User: The target is a DUF371 domain-containing protein from Methanomicrobiales, possibly just one domain of it: MGIIRAEERVICYGHPNVRAEHKSTFEITCEENLSVKGTCIIGVSADKGAAGLSDIFRKTLCNDGAVLKTRLSVGNMTHTILSDGSGAFTLSHPTDLVWRRSTFVCPRTIGIYSDTVANKIPDGIISLLKDGAEMIVDLEVSFNPEVQSPSVLLPEGFFHTVEGCRCPSHKE
The starting design is a 67-residue minibinder: GKEERKEKLLAYIQEVREEAKKYSPKIAEDLEYFFDDIEEADPDDVTIMTYAEGFVERMRQRVKALQ
Where do they meet?

Advisor: The binder's second and third helices lie against a surface made mostly of target loops. Helix 2 makes polar contacts around the target's His22 to Thr25, Thr39 and Arg100 to Thr103, while nonpolar side chains from both helices meet the target's Phe104, Cys106 and Pro107. All structures and binding outcomes here are computed predictions, not measurements. Each variant is compared with the best design so far, called the template.

User: The binder's Tyr51, in helix 3, rests against the target's Phe104, Cys106 and Pro107. What does Y51K do?

Advisor: Predicted affinity falls sharply, and the variant has no reliable docked arrangement. A flexible, charged lysine is probably a poor substitute for a broad ring lying on this nonpolar patch. The starting design remains the template.

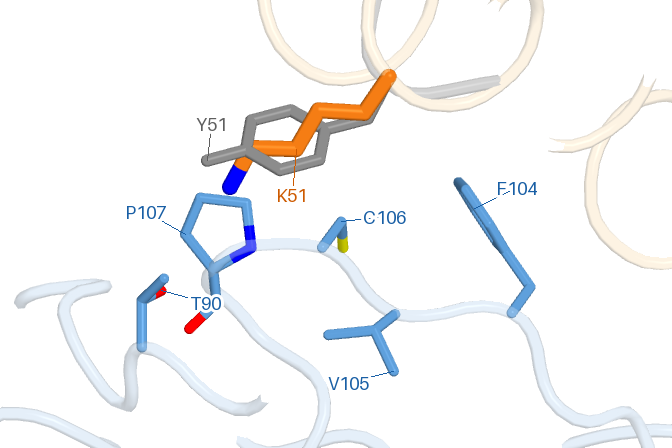
Y51K laid onto the template's pose near target Phe104, Cys106 and Pro107, with the old side chain gray, the new one orange and target residues blue. Each close-up shows one of several predicted models, with close polar atoms joined by dashes; the text counts only contacts that most of the models share.

User: Gln61, also in binder helix 3, has no consistent contact with the target. What about Q61M?

Advisor: This replacement is predicted to be strongly deleterious. The model cannot place the variant with confidence, and the contacts offer no explanation for the loss.

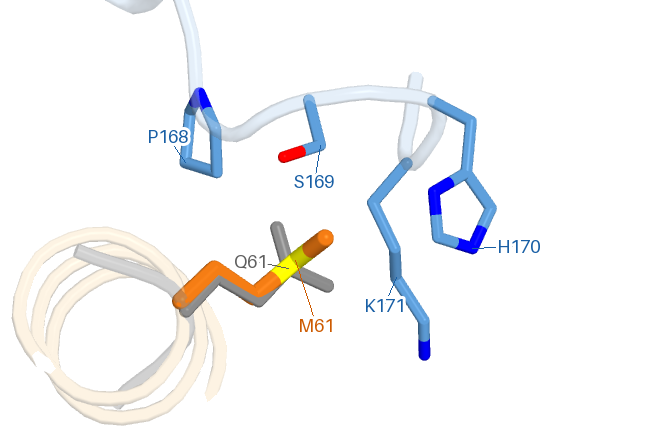
Q61M superimposed on the template's pose, with target Pro168, Ser169, His170 and Lys171.

User: Glu57, on the same binder helix, likewise lacks a steady partner on the target. How does E57R fare?

Advisor: It is expected to reduce affinity, and its position on the target is uncertain. Reversing the charge might be unfavorable near basic target residues, but no lost contact supports that idea.

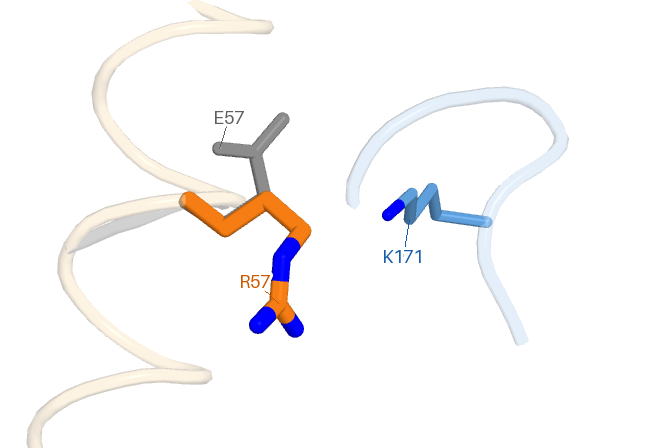
E57R laid onto the template's pose, with target Lys171.

User: The binder's Ala52, in helix 3, touches the target's Phe104. What happens with A52I?

Advisor: The variant is predicted to bind much more weakly, with no dependable pose. Isoleucine is nonpolar too, but it is larger and branches close to the backbone. There is probably little room for that where the helix approaches the target's ring.

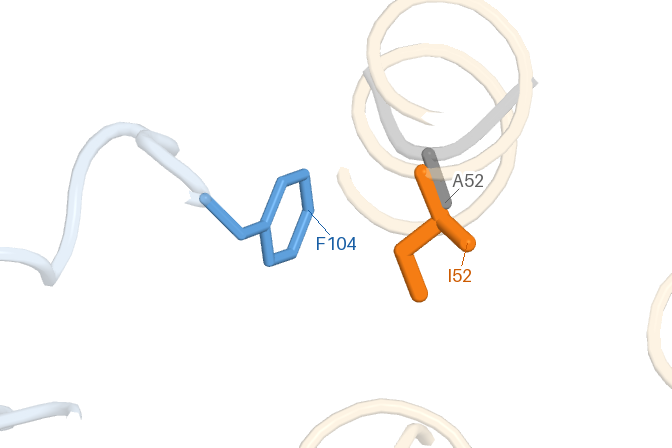
A52I superimposed on the template's pose beside target Phe104.

User: Asp30, in binder helix 2, sits against the target's Ser102 and Thr103, and hydrogen-bonds to both the backbone and side chain of that threonine. And D30N?

Advisor: It is predicted to impair binding, and no convincing complex emerges. Asparagine has nearly the same shape, but it loses the charge and exchanges an accepting oxygen for a donating amide group. The target's Thr103 may therefore be better matched by a carboxylate.

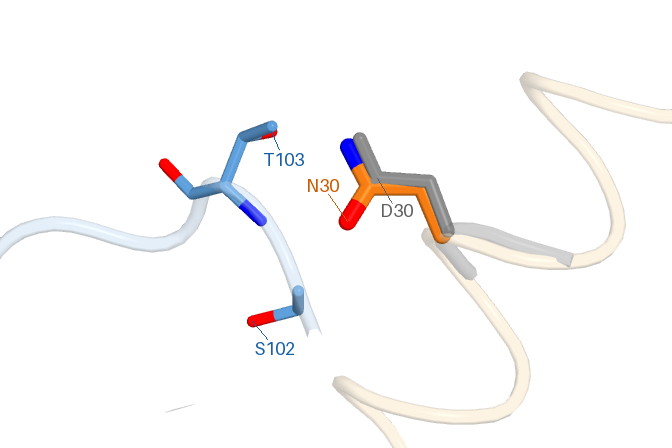
D30N laid onto the template's pose, with target Ser102 and Thr103.

User: Further along helix 2, the binder's Asp37 hydrogen-bonds to the target's Ser24 and Ser102, touches Thr25 and forms a salt bridge with Arg100. What is the prediction for D37R?

Advisor: A large drop in predicted affinity, leaving the binder without a well-defined placement. Arginine would bring a long, positive side chain up to the target's Arg100, likely replacing attraction with repulsion and disrupting the bonds to the serines.

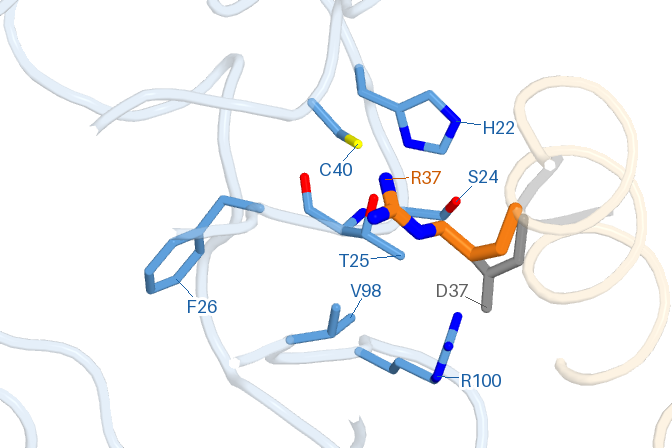
D37R superimposed on the template's pose among target His22, Ser24, Thr25, Phe26, Cys40, Val98 and Arg100.

User: The binder's Arg58, in helix 3, makes no lasting contact with the target. What does R58A do?

Advisor: It is expected to enhance affinity greatly. The new Ala58 nestles against the target's Leu154. Removing a long, charged side chain plausibly lets this nonpolar stretch of target loop settle against the helix. The variant becomes the template.

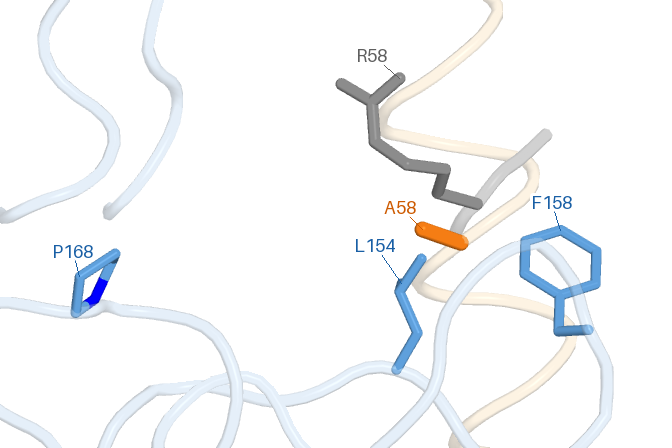
R58A with target Leu154, Phe158 and Pro168.

User: In this template, the binder's Tyr51 still covers the target's Phe104, Cys106 and Pro107. How does Y51K behave with Ala58 present?

Advisor: Again it is predicted to be strongly deleterious, and again the docking is unreliable. The same result in both backgrounds suggests that the new contact at binder position 58 cannot make up for losing the ring. Tyr51 stays.

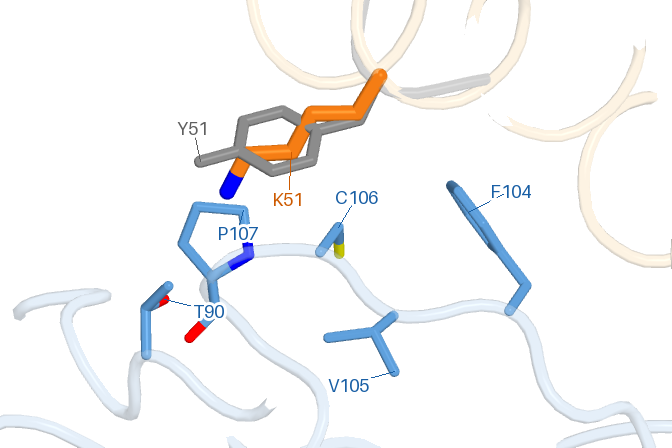
Y51K laid onto the Ala58 template's pose, with target Thr90, Phe104, Val105, Cys106 and Pro107.

User: Tyr33, in binder helix 2, lies against the target's Ser24, Arg101 and Ser102, with a hydrogen bond to Arg101. What about Y33R?

Advisor: Predicted affinity falls. Arg33 still touches the target's Arg101 and Ser102, bonds to the backbone of Arg101, and uses its own backbone to bond to Ser24. However, it puts a positive charge close to that of Arg101, and the binder's Ala58 loses touch with the target's Leu154. Losing the ring may be the cost, perhaps compounded by repulsion.

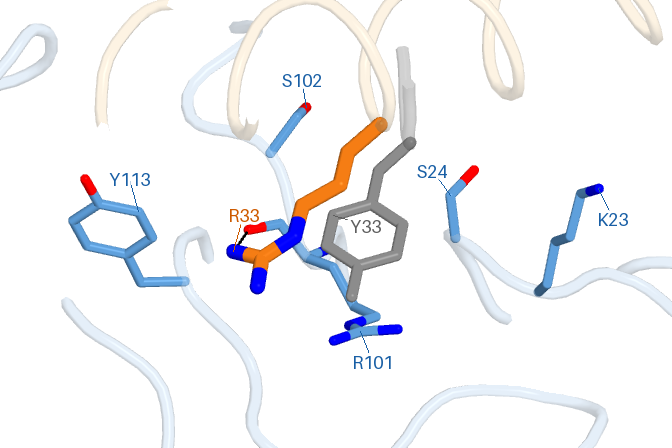
Y33R with target Lys23, Ser24, Arg101, Ser102 and Tyr113.

User: In the current template, the binder's Gln61 touches the target's Pro155 and Phe158. What does Q61M do here?

Advisor: This variant is predicted to bind more weakly. Met61 finds no steady partner, and the contact between binder Ala58 and target Leu154 disappears. Glutamine may help seat this loop, although that would not explain the loss in the starting design, where it had no such contacts. It is retained.

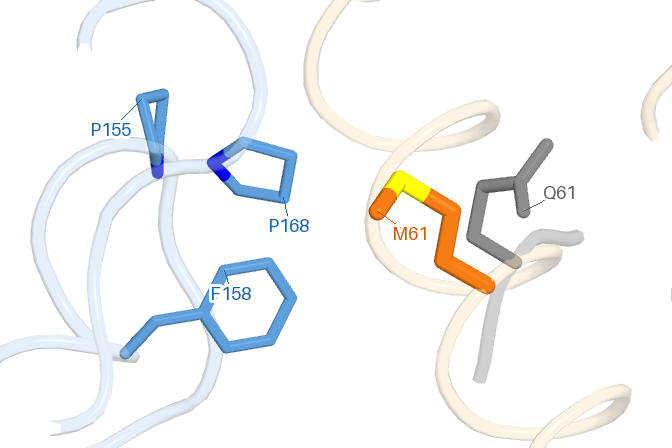
Q61M with target Pro155, Phe158 and Pro168.

User: The binder's Ala58 sits against the target's Leu154. How does A58F compare?

Advisor: It is expected to reduce affinity. Phe58 contacts the target's Leu153 instead of Leu154. Since alanine is favored over both arginine and phenylalanine, small size seems to matter here, probably because it allows the loop to come close.

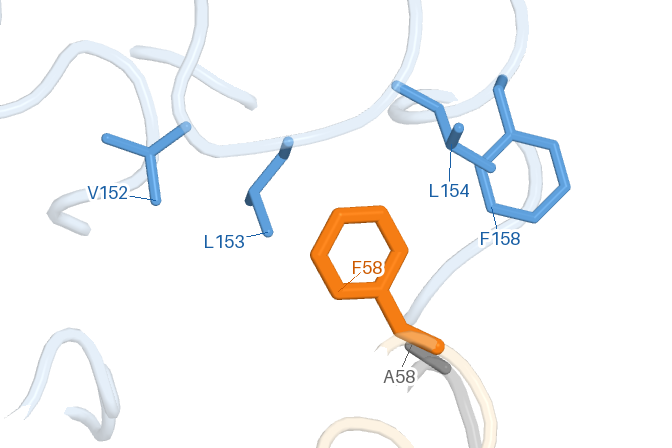
A58F with target Val152, Leu153, Leu154 and Phe158.

User: Arg62, a turn further along binder helix 3, only grazes the target's Val152, Leu153 and Leu154. What happens with R62A?

Advisor: Predicted affinity rises substantially, and the replacement joins R58A in the template. Ala62 has no consistent target contact of its own. The benefit therefore probably comes from clearing a bulky, charged group away from a nonpolar loop, and alanine's preference for helices may also help.

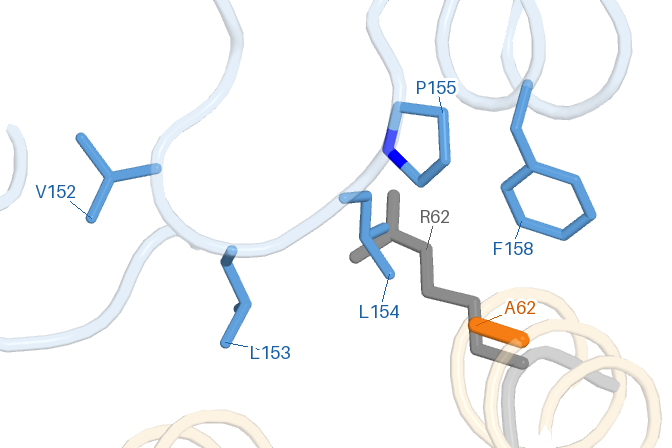
R62A with target Val152, Leu153, Leu154, Pro155 and Phe158.

User: Back in helix 2, the binder's Asp36 touches the target's Lys23, and its backbone hydrogen-bonds to His22. What about D36Y?

Advisor: It is predicted to improve binding. Tyr36 keeps the backbone bond and lies against both Lys23 and Ser24 of the target, while the binder's Asp37 gains a backbone hydrogen bond to Ser24. The aspartate had no salt bridge with the lysine to lose, and a ring likely covers this loop more fully. The template now carries D36Y as well.

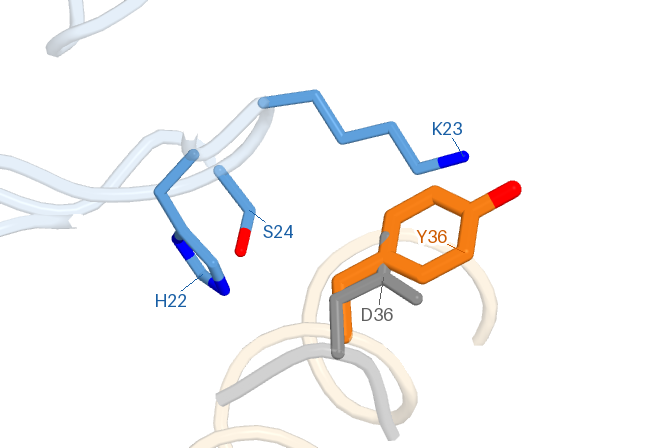
D36Y with target His22, Lys23 and Ser24.

User: Asp45, in the loop between binder helices 2 and 3, forms a salt bridge with the target's Arg108. What does D45S do?

Advisor: The replacement is predicted to be deleterious. Ser45 makes no steady contact, and the binder shifts: its Glu40 loses a hydrogen bond to the backbone of target Thr39, and its Ile48 leaves target Phe104. The salt bridge appears to help hold the binder in position, which a short, neutral serine cannot do.

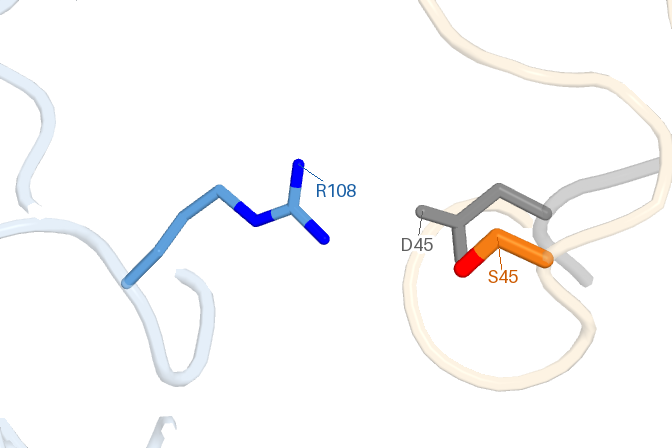
D45S with target Arg108.

User: The binder's Tyr33 now rests on the target's Ser24, Arg101 and Ser102, with its backbone bonded to Ser24. How does Y33D fare?

Advisor: It is predicted to impair binding. Asp33 keeps those contacts and adds a salt bridge with the target's Arg101, but the pose moves. With both a positive and a negative replacement disfavored, the likelier requirement is tyrosine's broad ring, which a new charge pair does not make up for.

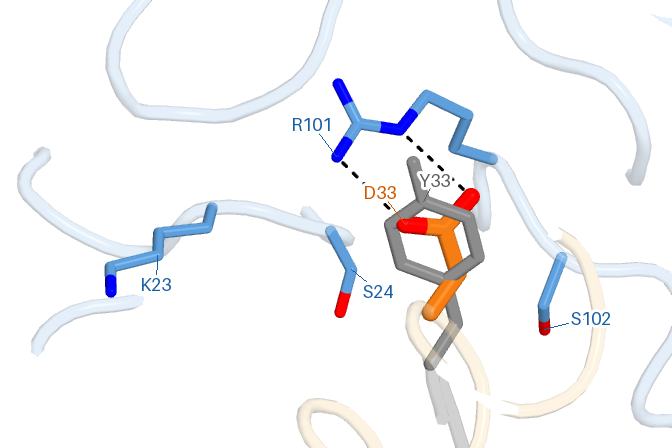
Y33D with target Lys23, Ser24, Arg101 and Ser102.

User: Phe34, next door in binder helix 2, presses against the target's Phe104. And F34Y?

Advisor: Predicted affinity falls steeply. Tyr34 still reaches the target's Phe104, but the binder is displaced. Its Ala52 loses contact with Phe104, and its Phe55 with both Thr103 and Phe104. The added hydroxyl probably fits poorly in this tight, nonpolar cluster, so a single atom disturbs the packing of the neighboring helix.

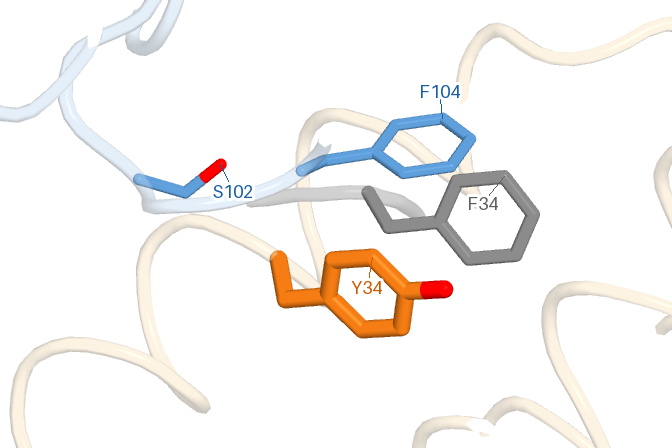
F34Y with target Ser102 and Phe104.

User: The binder's Phe55, in helix 3, lies against the target's Thr103 and Phe104. What is the prediction for F55M?

Advisor: The variant is predicted to bind far more weakly. The pose changes, and Met55 meets the target's Leu153 and Pro155 instead. New contacts appear from binder Asp37 to target Phe104, Ile48 to Cys165, and Tyr51 to Pro155. Meanwhile, hydrogen bonds from binder Tyr33 to target Ser24 and from Glu40 to the Thr39 backbone are lost, along with the salt bridge from Asp45 to Arg108. A flexible methionine apparently cannot hold the arrangement that the rigid ring supports, so Phe55 is kept.

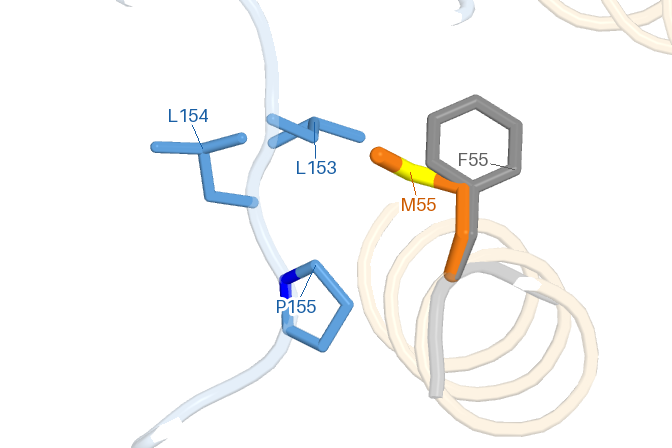
F55M with the old binder laid onto the new pose, beside target Leu153, Leu154 and Pro155.

User: Which design is best overall?

Advisor: The one combining R58A, R62A and D36Y: GKEERKEKLLAYIQEVREEAKKYSPKIAEDLEYFFYDIEEADPDDVTIMTYAEGFVEAMRQAVKALQ
It is predicted to bind much more tightly than the starting design, and its interface is modeled with confidence. The original cluster around the target's Phe104 remains. In addition, the binder's Lys26, Met59 and Ala58 touch the target's Leu153, Leu154 and Phe158, respectively.

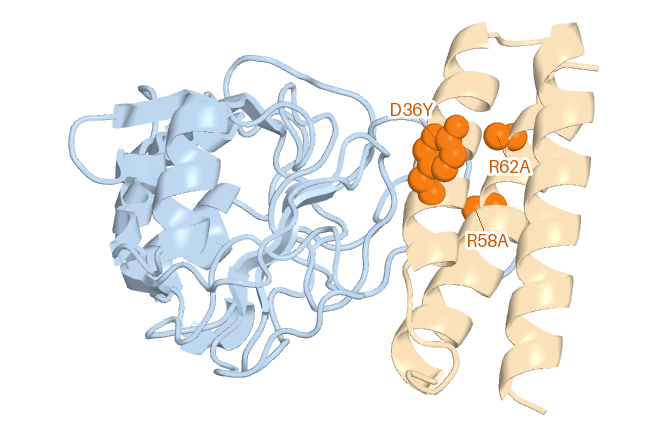
The whole final complex, with the target pale blue, the binder pale orange and the side chains that differ from the start as orange spheres.

User: What does this target want from a binder?

Advisor: The predictions favor a closely fitted nonpolar center around the target's Phe104, with aromatic rings at binder positions 34, 51 and 55 and a small alanine at 52. The binder's Ile38, Thr47 and Ile48 complete this patch, though they are untested. Avoid a hydroxyl at 34, a lysine at 51, branched bulk at 52 and a methionine at 55.

Around that center, they favor aspartates at binder positions 30, 37 and 45, facing the target's Thr103, Arg100 and Arg108. Neutralizing or reversing these charges lowers predicted affinity. Tyrosine is preferred to the charged residues tried at binder positions 33 and 36, along the target's Lys23, Ser24 and Arg101.

Finally, the predictions favor leaving room for the target's loop from Leu153 to Phe158. That means alanine at binder positions 58 and 62, avoiding arginine at either and phenylalanine at 58. The binder's Glu57 and Gln61 are best retained, although the contacts do not fully explain why.